# Substitutions in a minibinder against a HypC/HybG/HupF chaperone

A histidine sits among the hydrophobic side chains of the site on this target, a HypC/HybG/HupF family hydrogenase formation chaperone from Actinomadura. Its ring can both pack and hydrogen-bond. All structures and binding effects here are computed, and none is measured.

Target sequence: MCLEQVGRVVTTGDGRAVVARGKARAVVSLVILTLEGVPVVSGDWLVMHSGIAVRKISAEEAAGMAAVRDGAGGRRP

Starting binder, 71 residues: SLSRKELKKDAMNLFKMLMGEALGISEEEAEEIIKRFKKDPEEAKRFLEKFRKNYPEEAEWMRKLIKFLLQ

Folding the sequences together gives this model.
């Protein structure tokens, strides 16, 4: 089972978001969040699974998830 | 904004992906399963009950997808 990934929305359009994960860009589907009635705008933080945005999270939560993923070197926000 | 047809296309693609990852079901089989659920919604409820036992987090995504796809 793959770890869930976190990205920050750069832009949205056509039911999708371009998200930044470090230097990389990825396109993710907003279908789940759209069905939940959750709006997504540039700057939002998303949890993603297999190219699908599954949850919108706060910047604080995103920073905490990044620290856990990085391990020993990323323990501090 | 996303049209209803495009949203259904994305929902179907996600349903197929989850069915393949969780159950090894082909995309064609997943399409036929949705047709069966339209004819017999109680089969969809039984499927979701079984699916939730093994994939509790994904079951809520699956339930929303199925509900939307049957509309």
């Amino acid at each position: 089972m793959c770890l869930e990934q976190v990205g920050r929305v750069v832009t949205t359009g056509d039911g999708r978001a371009v998200v930044a994960r470090g230097k990389a860009r990825a396109v993710v589907s907003l279908v789940i969040l759209t069905l939940e009635g959750v709006p997504v705008v540039s700057g939002d933080w998303l949890v993603m699974h297999s190219g699908i945005a599954v949850r919108k999270i706060s910047a604080e939560e995103a920073a905490g998830m990044a620290a856990v993923r990085d391990g020993a070197g990323g323990r501090r926000p | 904004s996303l049209s209803r047809k495009e949203l259904k296309k994305d929902a179907m693609n996600l349903f197929k992906m989850l069915m393949g990852e969780a159950l090894g079901i082909s995309e064609e089989e997943a399409e036929e399963i949705i047709k069966r659920f339209k004819k017999d919604p109680e089969e969809a409820k039984r499927f979701l009950e079984k699916f939730r036992k093994n994939y509790p987090e994904e079951a809520e995504w699956m339930r929303k997808l199925i509900k939307f796809l049957l509309q």

The histidine, His49, lies on a target strand, as do Ile52 and Val54. A target helix presents Val31, Ile32, Thr34, Leu35 and Glu36. The binder meets this surface mainly with helices 1 and 4.

## Round 1: p.Glu57Val

With p.Glu57Val, the binder is predicted to bind about as well as before. Binder Glu57, on helix 4, lies near the like-charged target Glu4. Valine removes that charge, but the variant has no reliable pose to explain the result. The working design stays unchanged.

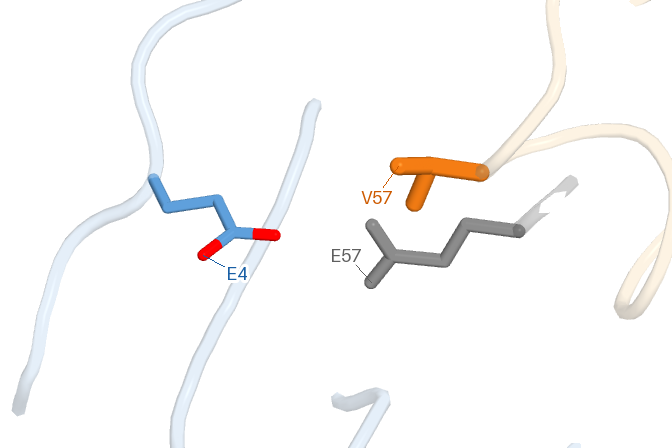
The p.Glu57Val site with target Glu4, showing the old side chain in gray, the new one in orange and the target in blue. Dashes in these pictures mark polar contacts in a single prediction; the text counts only contacts that most of the models share.

## Round 2: p.Ala11Glu/p.Glu21Thr

Compared with the working design, p.Ala11Glu/p.Glu21Thr shows a predicted loss of affinity. On helix 1, Ala11 grazes target Val31, while Glu21 grazes target His49 and Ser50. A charge beside valine may be costly, but the pose is uncertain and neither substitution is isolated. Both are dropped.

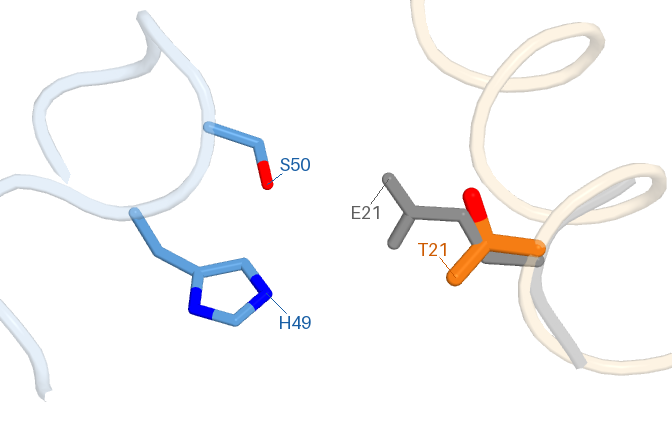
The p.Glu21Thr site, overlaid on the earlier pose, with target His49 and Ser50.

## Round 3: p.Lys45Glu

The charge reversal p.Lys45Glu is worth a look, because it doesn't move predicted binding. Neither side chain at this helix 3 position keeps in contact with the target, which probably explains the indifference. Lys45 stays.

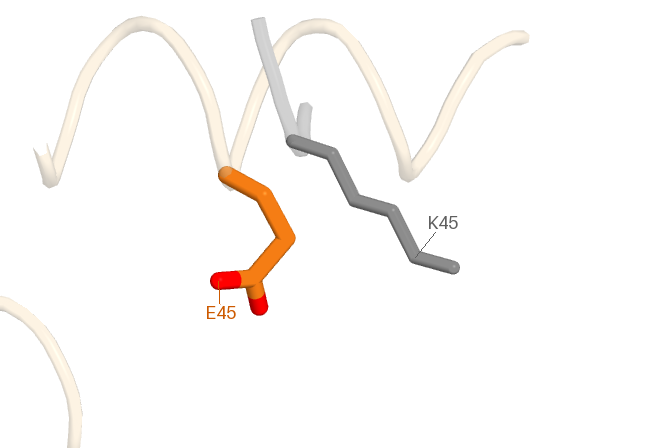
The p.Lys45Glu site, with no target residue near enough to draw.

## Round 4: p.Ala22Tyr

As for p.Ala22Tyr, the binder ends up binding better in the model. Ala22, on helix 1, makes no lasting target contact, whereas tyrosine just reaches target His49. The longer side chain may extend the interface, though so light a touch is only a partial explanation. Tyr22 joins the working design.

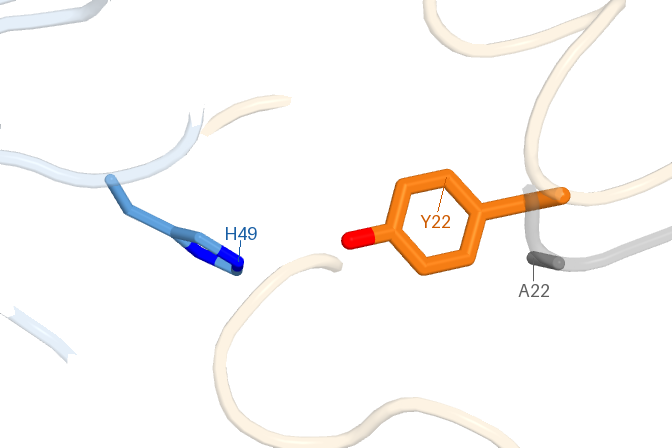
The p.Ala22Tyr site with target His49.

## Round 5: p.Phe68Thr

Against the working design, p.Phe68Thr shows a large loss of computed affinity. Phe68, on helix 4, packs against target Leu35, and the variant cannot be placed with confidence. Small, polar threonine probably cannot replace the ring's hydrophobic surface. Phe68 stays.

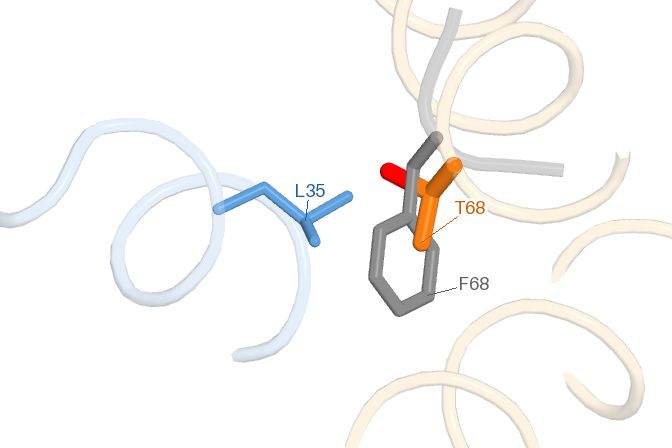
The p.Phe68Thr site with target Leu35.

## Round 6: p.Lys64Glu

The substitution p.Lys64Glu impairs predicted binding. Lys64, on helix 4, lies against target Glu36 and forms a salt bridge with it. The variant's pose is unresolved, but facing one carboxylate with another is a likely penalty. Lys64 stays.

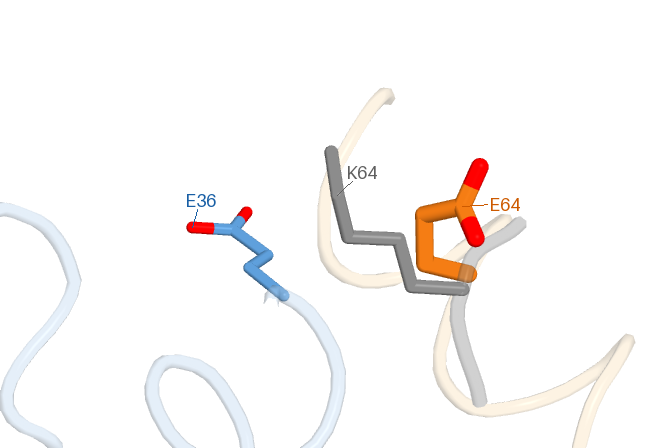
The p.Lys64Glu site with target Glu36.

## Round 7: p.Glu57Met/p.Trp61Ile

With p.Glu57Met/p.Trp61Ile, the binder is expected to bind far better. Met57 packs against target Glu4, replacing a like-charge pairing. Trp61, also on helix 4, rests on target His49 and Val54 in the working design; isoleucine keeps these and adds Ile32.

Nearby, binder Glu58 gains a hydrogen bond to His49, Leu18 reaches target Ile52, and Leu14 trades target Ile32 for Ser29. The smaller side chain at 61 may let the helices settle closer, but the credit cannot be divided. Both substitutions are carried forward.

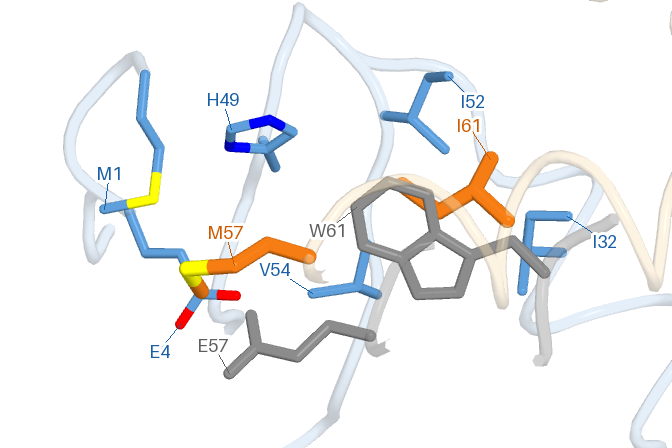
The p.Glu57Met/p.Trp61Ile sites with target Glu4, Ile32, His49, Ile52 and Val54.

## Round 8: p.Leu18Phe

Relative to the working design, p.Leu18Phe loses predicted affinity. On helix 1, phenylalanine keeps leucine's contact with target Ile52 and adds Ser50. However, binder Leu7 leaves target Leu35, Ile61 leaves Ile32, and Tyr22 loses a hydrogen bond it has by now formed to Ser50. The ring seems to displace its neighbours, and Leu18 stays.

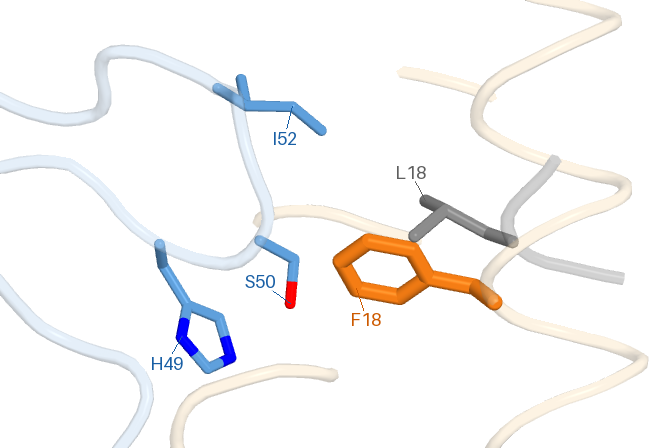
The p.Leu18Phe site with target His49, Ser50 and Ile52.

## Round 9: p.Met57Asp

The substitution p.Met57Asp weakens modelled binding. Methionine lies against target Glu4, whereas aspartate touches target Cys2 instead. A short acidic side chain plausibly offers less packing and brings negative charge back near Glu4. Met57 stays.

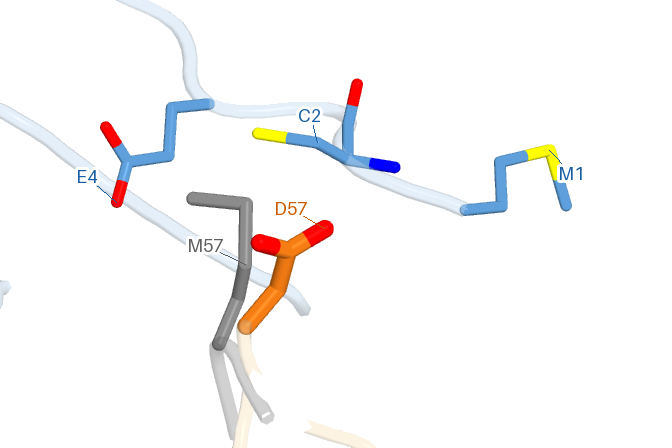
The p.Met57Asp site with target Met1, Cys2 and Glu4.

## Round 10: p.Ala11Leu

As for p.Ala11Leu, the binder ends up binding far worse in the prediction. Ala11 only brushes target Val31, and leucine leaves no dependable pose. Since the pair containing Glu11 also fares worse, this position may lack room for a larger side chain of either polarity. Ala11 stays.

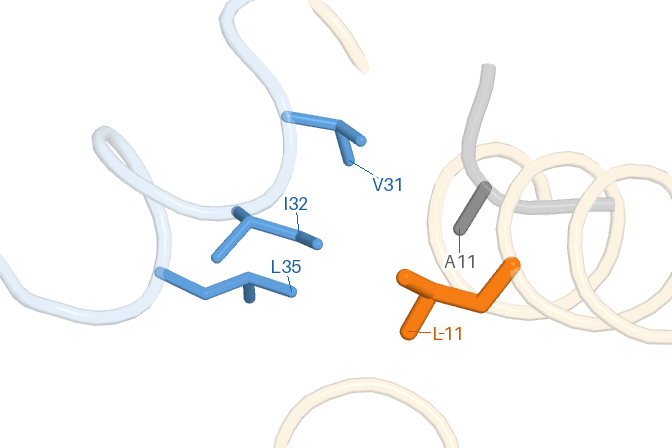
The p.Ala11Leu site with target Val31, Ile32 and Leu35.

## Round 11: p.Glu60Tyr

Compared with the working design, p.Glu60Tyr shows a predicted gain in affinity. Glu60, on helix 4, has no regular target partner, while tyrosine hydrogen-bonds to target Glu36. A neutral donor probably suits this acidic edge better than another carboxylate. Although binder Leu18 loses its packing against target Ile52, Tyr60 is adopted.

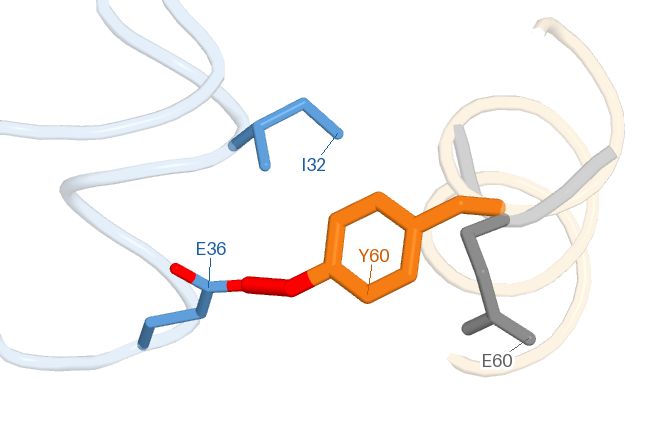
The p.Glu60Tyr site with target Ile32 and Glu36.

## Round 12: p.Phe68Tyr

The substitution p.Phe68Tyr is worth a look, because it greatly impairs computed binding. Tyrosine still rests on target Leu35, but binder Leu14 loses target Ser29 and Val31, and Lys64 loses Ile32. Accommodating the hydroxyl near a hydrophobic patch may shift the whole binder. Phe68 stays.

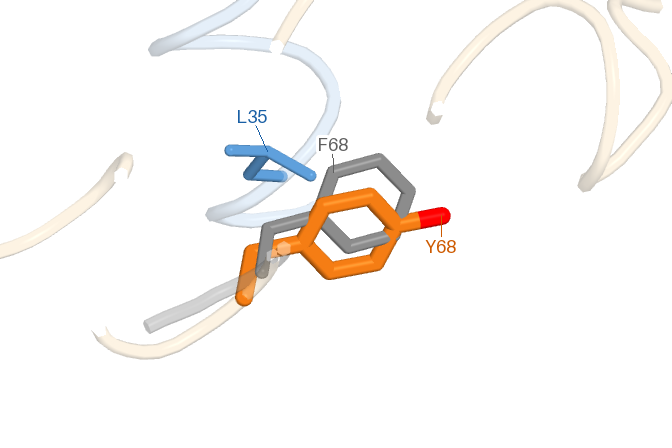
The p.Phe68Tyr site with target Leu35.

## Round 13: p.Glu58Phe/p.Leu65Ala

With p.Glu58Phe/p.Leu65Ala, the binder is predicted to bind far worse. On helix 4, Glu58 packs against and hydrogen-bonds to target His49, while Leu65 covers target Ile32. Phenylalanine cannot make that bond and alanine has little reach. Either could be responsible, and no clear pose emerges. Both are dropped.

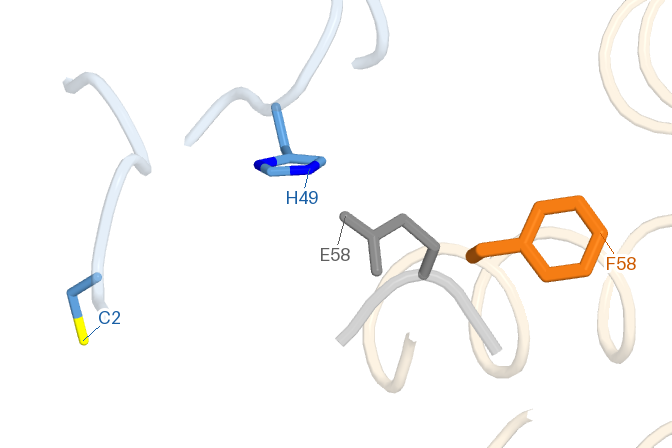
The p.Glu58Phe site with target Cys2 and His49.

## Round 14: p.Leu7Glu/p.Asp10Pro

Against the working design, p.Leu7Glu/p.Asp10Pro shows a steep loss of modelled affinity. Leu7 lies against target Val31, Thr34 and Leu35, and Asp10 against Val31. Glutamate would put charge on a largely nonpolar patch, and proline could distort helix 1. The pose is uncertain and the effects are inseparable, so neither explanation is established. Both substitutions are dropped.

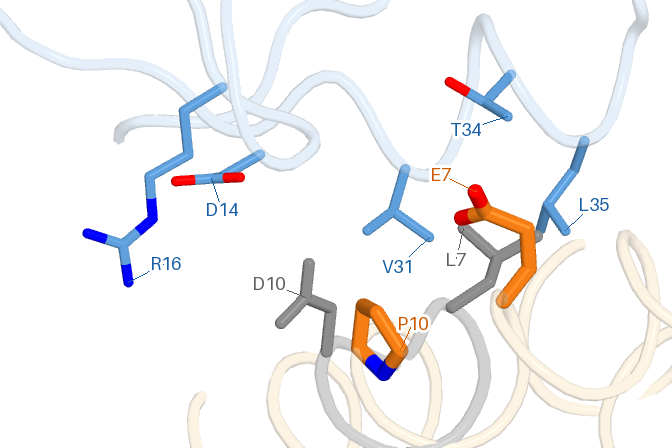
The p.Leu7Glu/p.Asp10Pro sites with target Asp14, Arg16, Val31, Thr34 and Leu35.

## Round 15: p.Asp10Gln

The substitution p.Asp10Gln improves predicted binding. Asp10, salt-bridged to target Arg16 in the starting design, now only packs against Val31. Glutamine instead hydrogen-bonds to the backbone of target Asp14, in a loop. Its longer, neutral amide can donate a bond where aspartate cannot, which may outweigh the accompanying loss of binder Lys64's salt bridge to target Glu36. Gln10 is adopted.

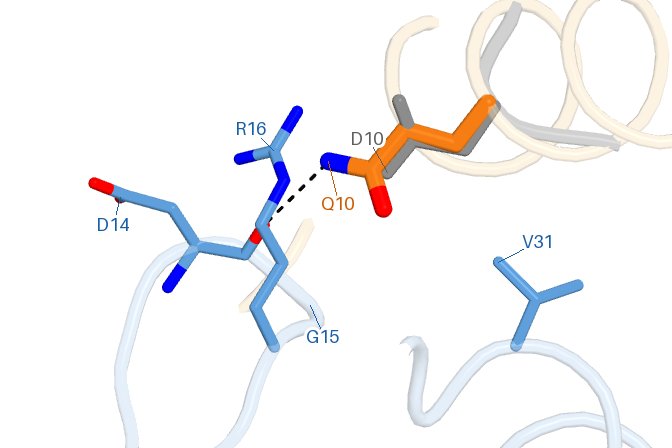
The p.Asp10Gln site with target Asp14, Gly15, Arg16 and Val31.

## Round 16: p.Phe68Ile

As for p.Phe68Ile, the binder ends up binding worse in the model. Isoleucine keeps target Leu35 and adds Val31. Binder Gln10 also reaches Val31, and Lys64 gains Leu35 and regains its salt bridge. Yet Leu7 loses Leu35, and Leu14 loses target Ser29 and Val31. The branched side chain seems to shift the interface at the expense of these leucines. Phe68 stays.

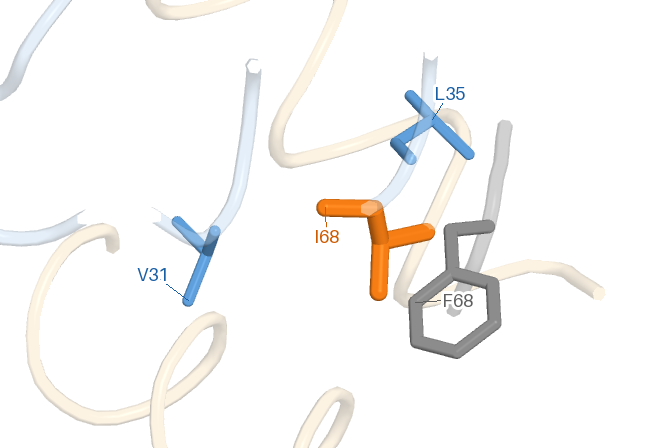
The p.Phe68Ile site with target Val31 and Leu35.

## Round 17: p.Ile61Asn

Relative to the working design, p.Ile61Asn shows a loss of expected affinity. Ile61 now nestles against target Ile32, His49, Ile52 and Val54, which asparagine only skims. A polar amide probably fills this mostly hydrophobic hollow poorly. Ile61 stays.

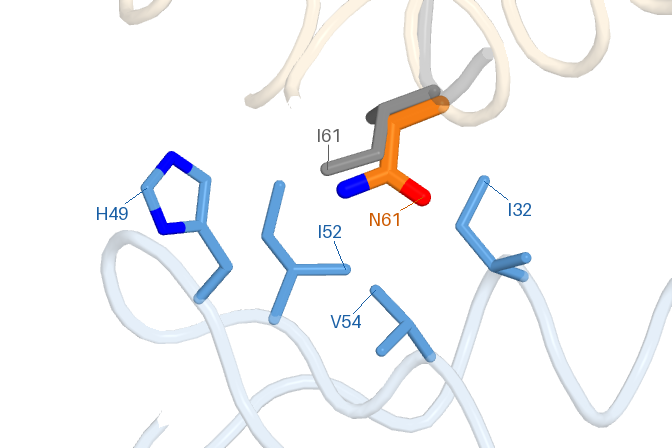
The p.Ile61Asn site with target Ile32, His49, Ile52 and Val54.

## Round 18: p.Gln10Trp/p.Glu58Asp

The pair p.Gln10Trp/p.Glu58Asp severely impairs predicted binding. Gln10 hydrogen-bonds to the backbone of target Asp14, and Glu58 to target His49. Tryptophan may be too bulky or aspartate too short, but the variant has no trustworthy pose and neither substitution is tested alone. Both are dropped.

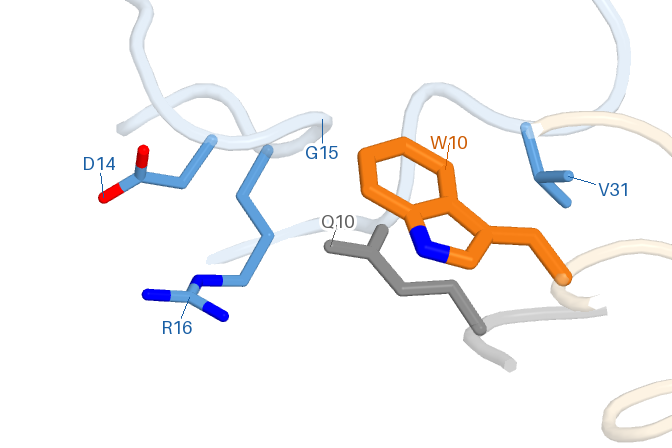
The p.Gln10Trp site with target Asp14, Gly15, Arg16 and Val31.

## The resulting design

The best design overall carries p.Asp10Gln/p.Ala22Tyr/p.Glu57Met/p.Glu60Tyr/p.Trp61Ile. It is predicted to bind far better than the starting binder, with a confidently modelled interface.

Final sequence: SLSRKELKKQAMNLFKMLMGEYLGISEEEAEEIIKRFKKDPEEAKRFLEKFRKNYPMEAYIMRKLIKFLLQ

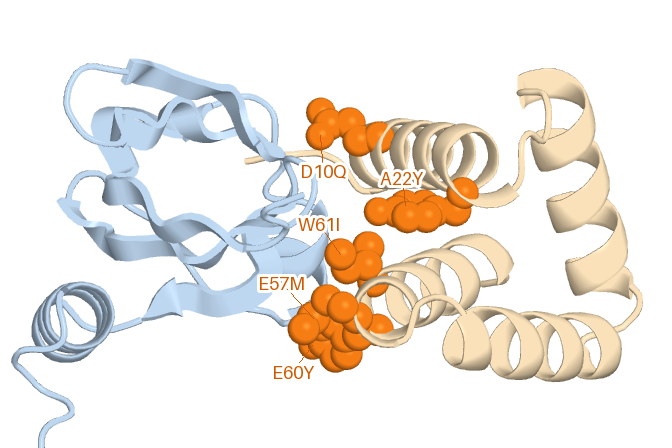
The final complex, with the target in pale blue, the binder in pale orange and the substituted side chains as orange spheres.

## What the target wants from a binder

The predictions favor a closely fitted hydrophobic centre. Binder Leu7, Leu14, Leu65 and Phe68 cover the target helix around Val31, Ile32 and Leu35, while Ile61 spans Ile32 and the strand residues His49, Ile52 and Val54. Shape appears to matter as much as hydrophobicity: phenylalanine beats threonine, tyrosine and isoleucine at 68, alanine beats leucine at 11, and leucine beats phenylalanine at 18.

Around the rim, they favor side chains long enough to hydrogen-bond: binder Gln10 to the target Asp14 backbone, Tyr22 to Ser50, Tyr60 to Glu36 and Glu58 to His49, although Glu58 is never varied alone. Met57 and Lys64 suit the surfaces beside target Glu4 and Glu36, respectively. The predictions argue against acidic side chains at 57 and 64, polar ones at 61 and 68, and added bulk at 11 and 18.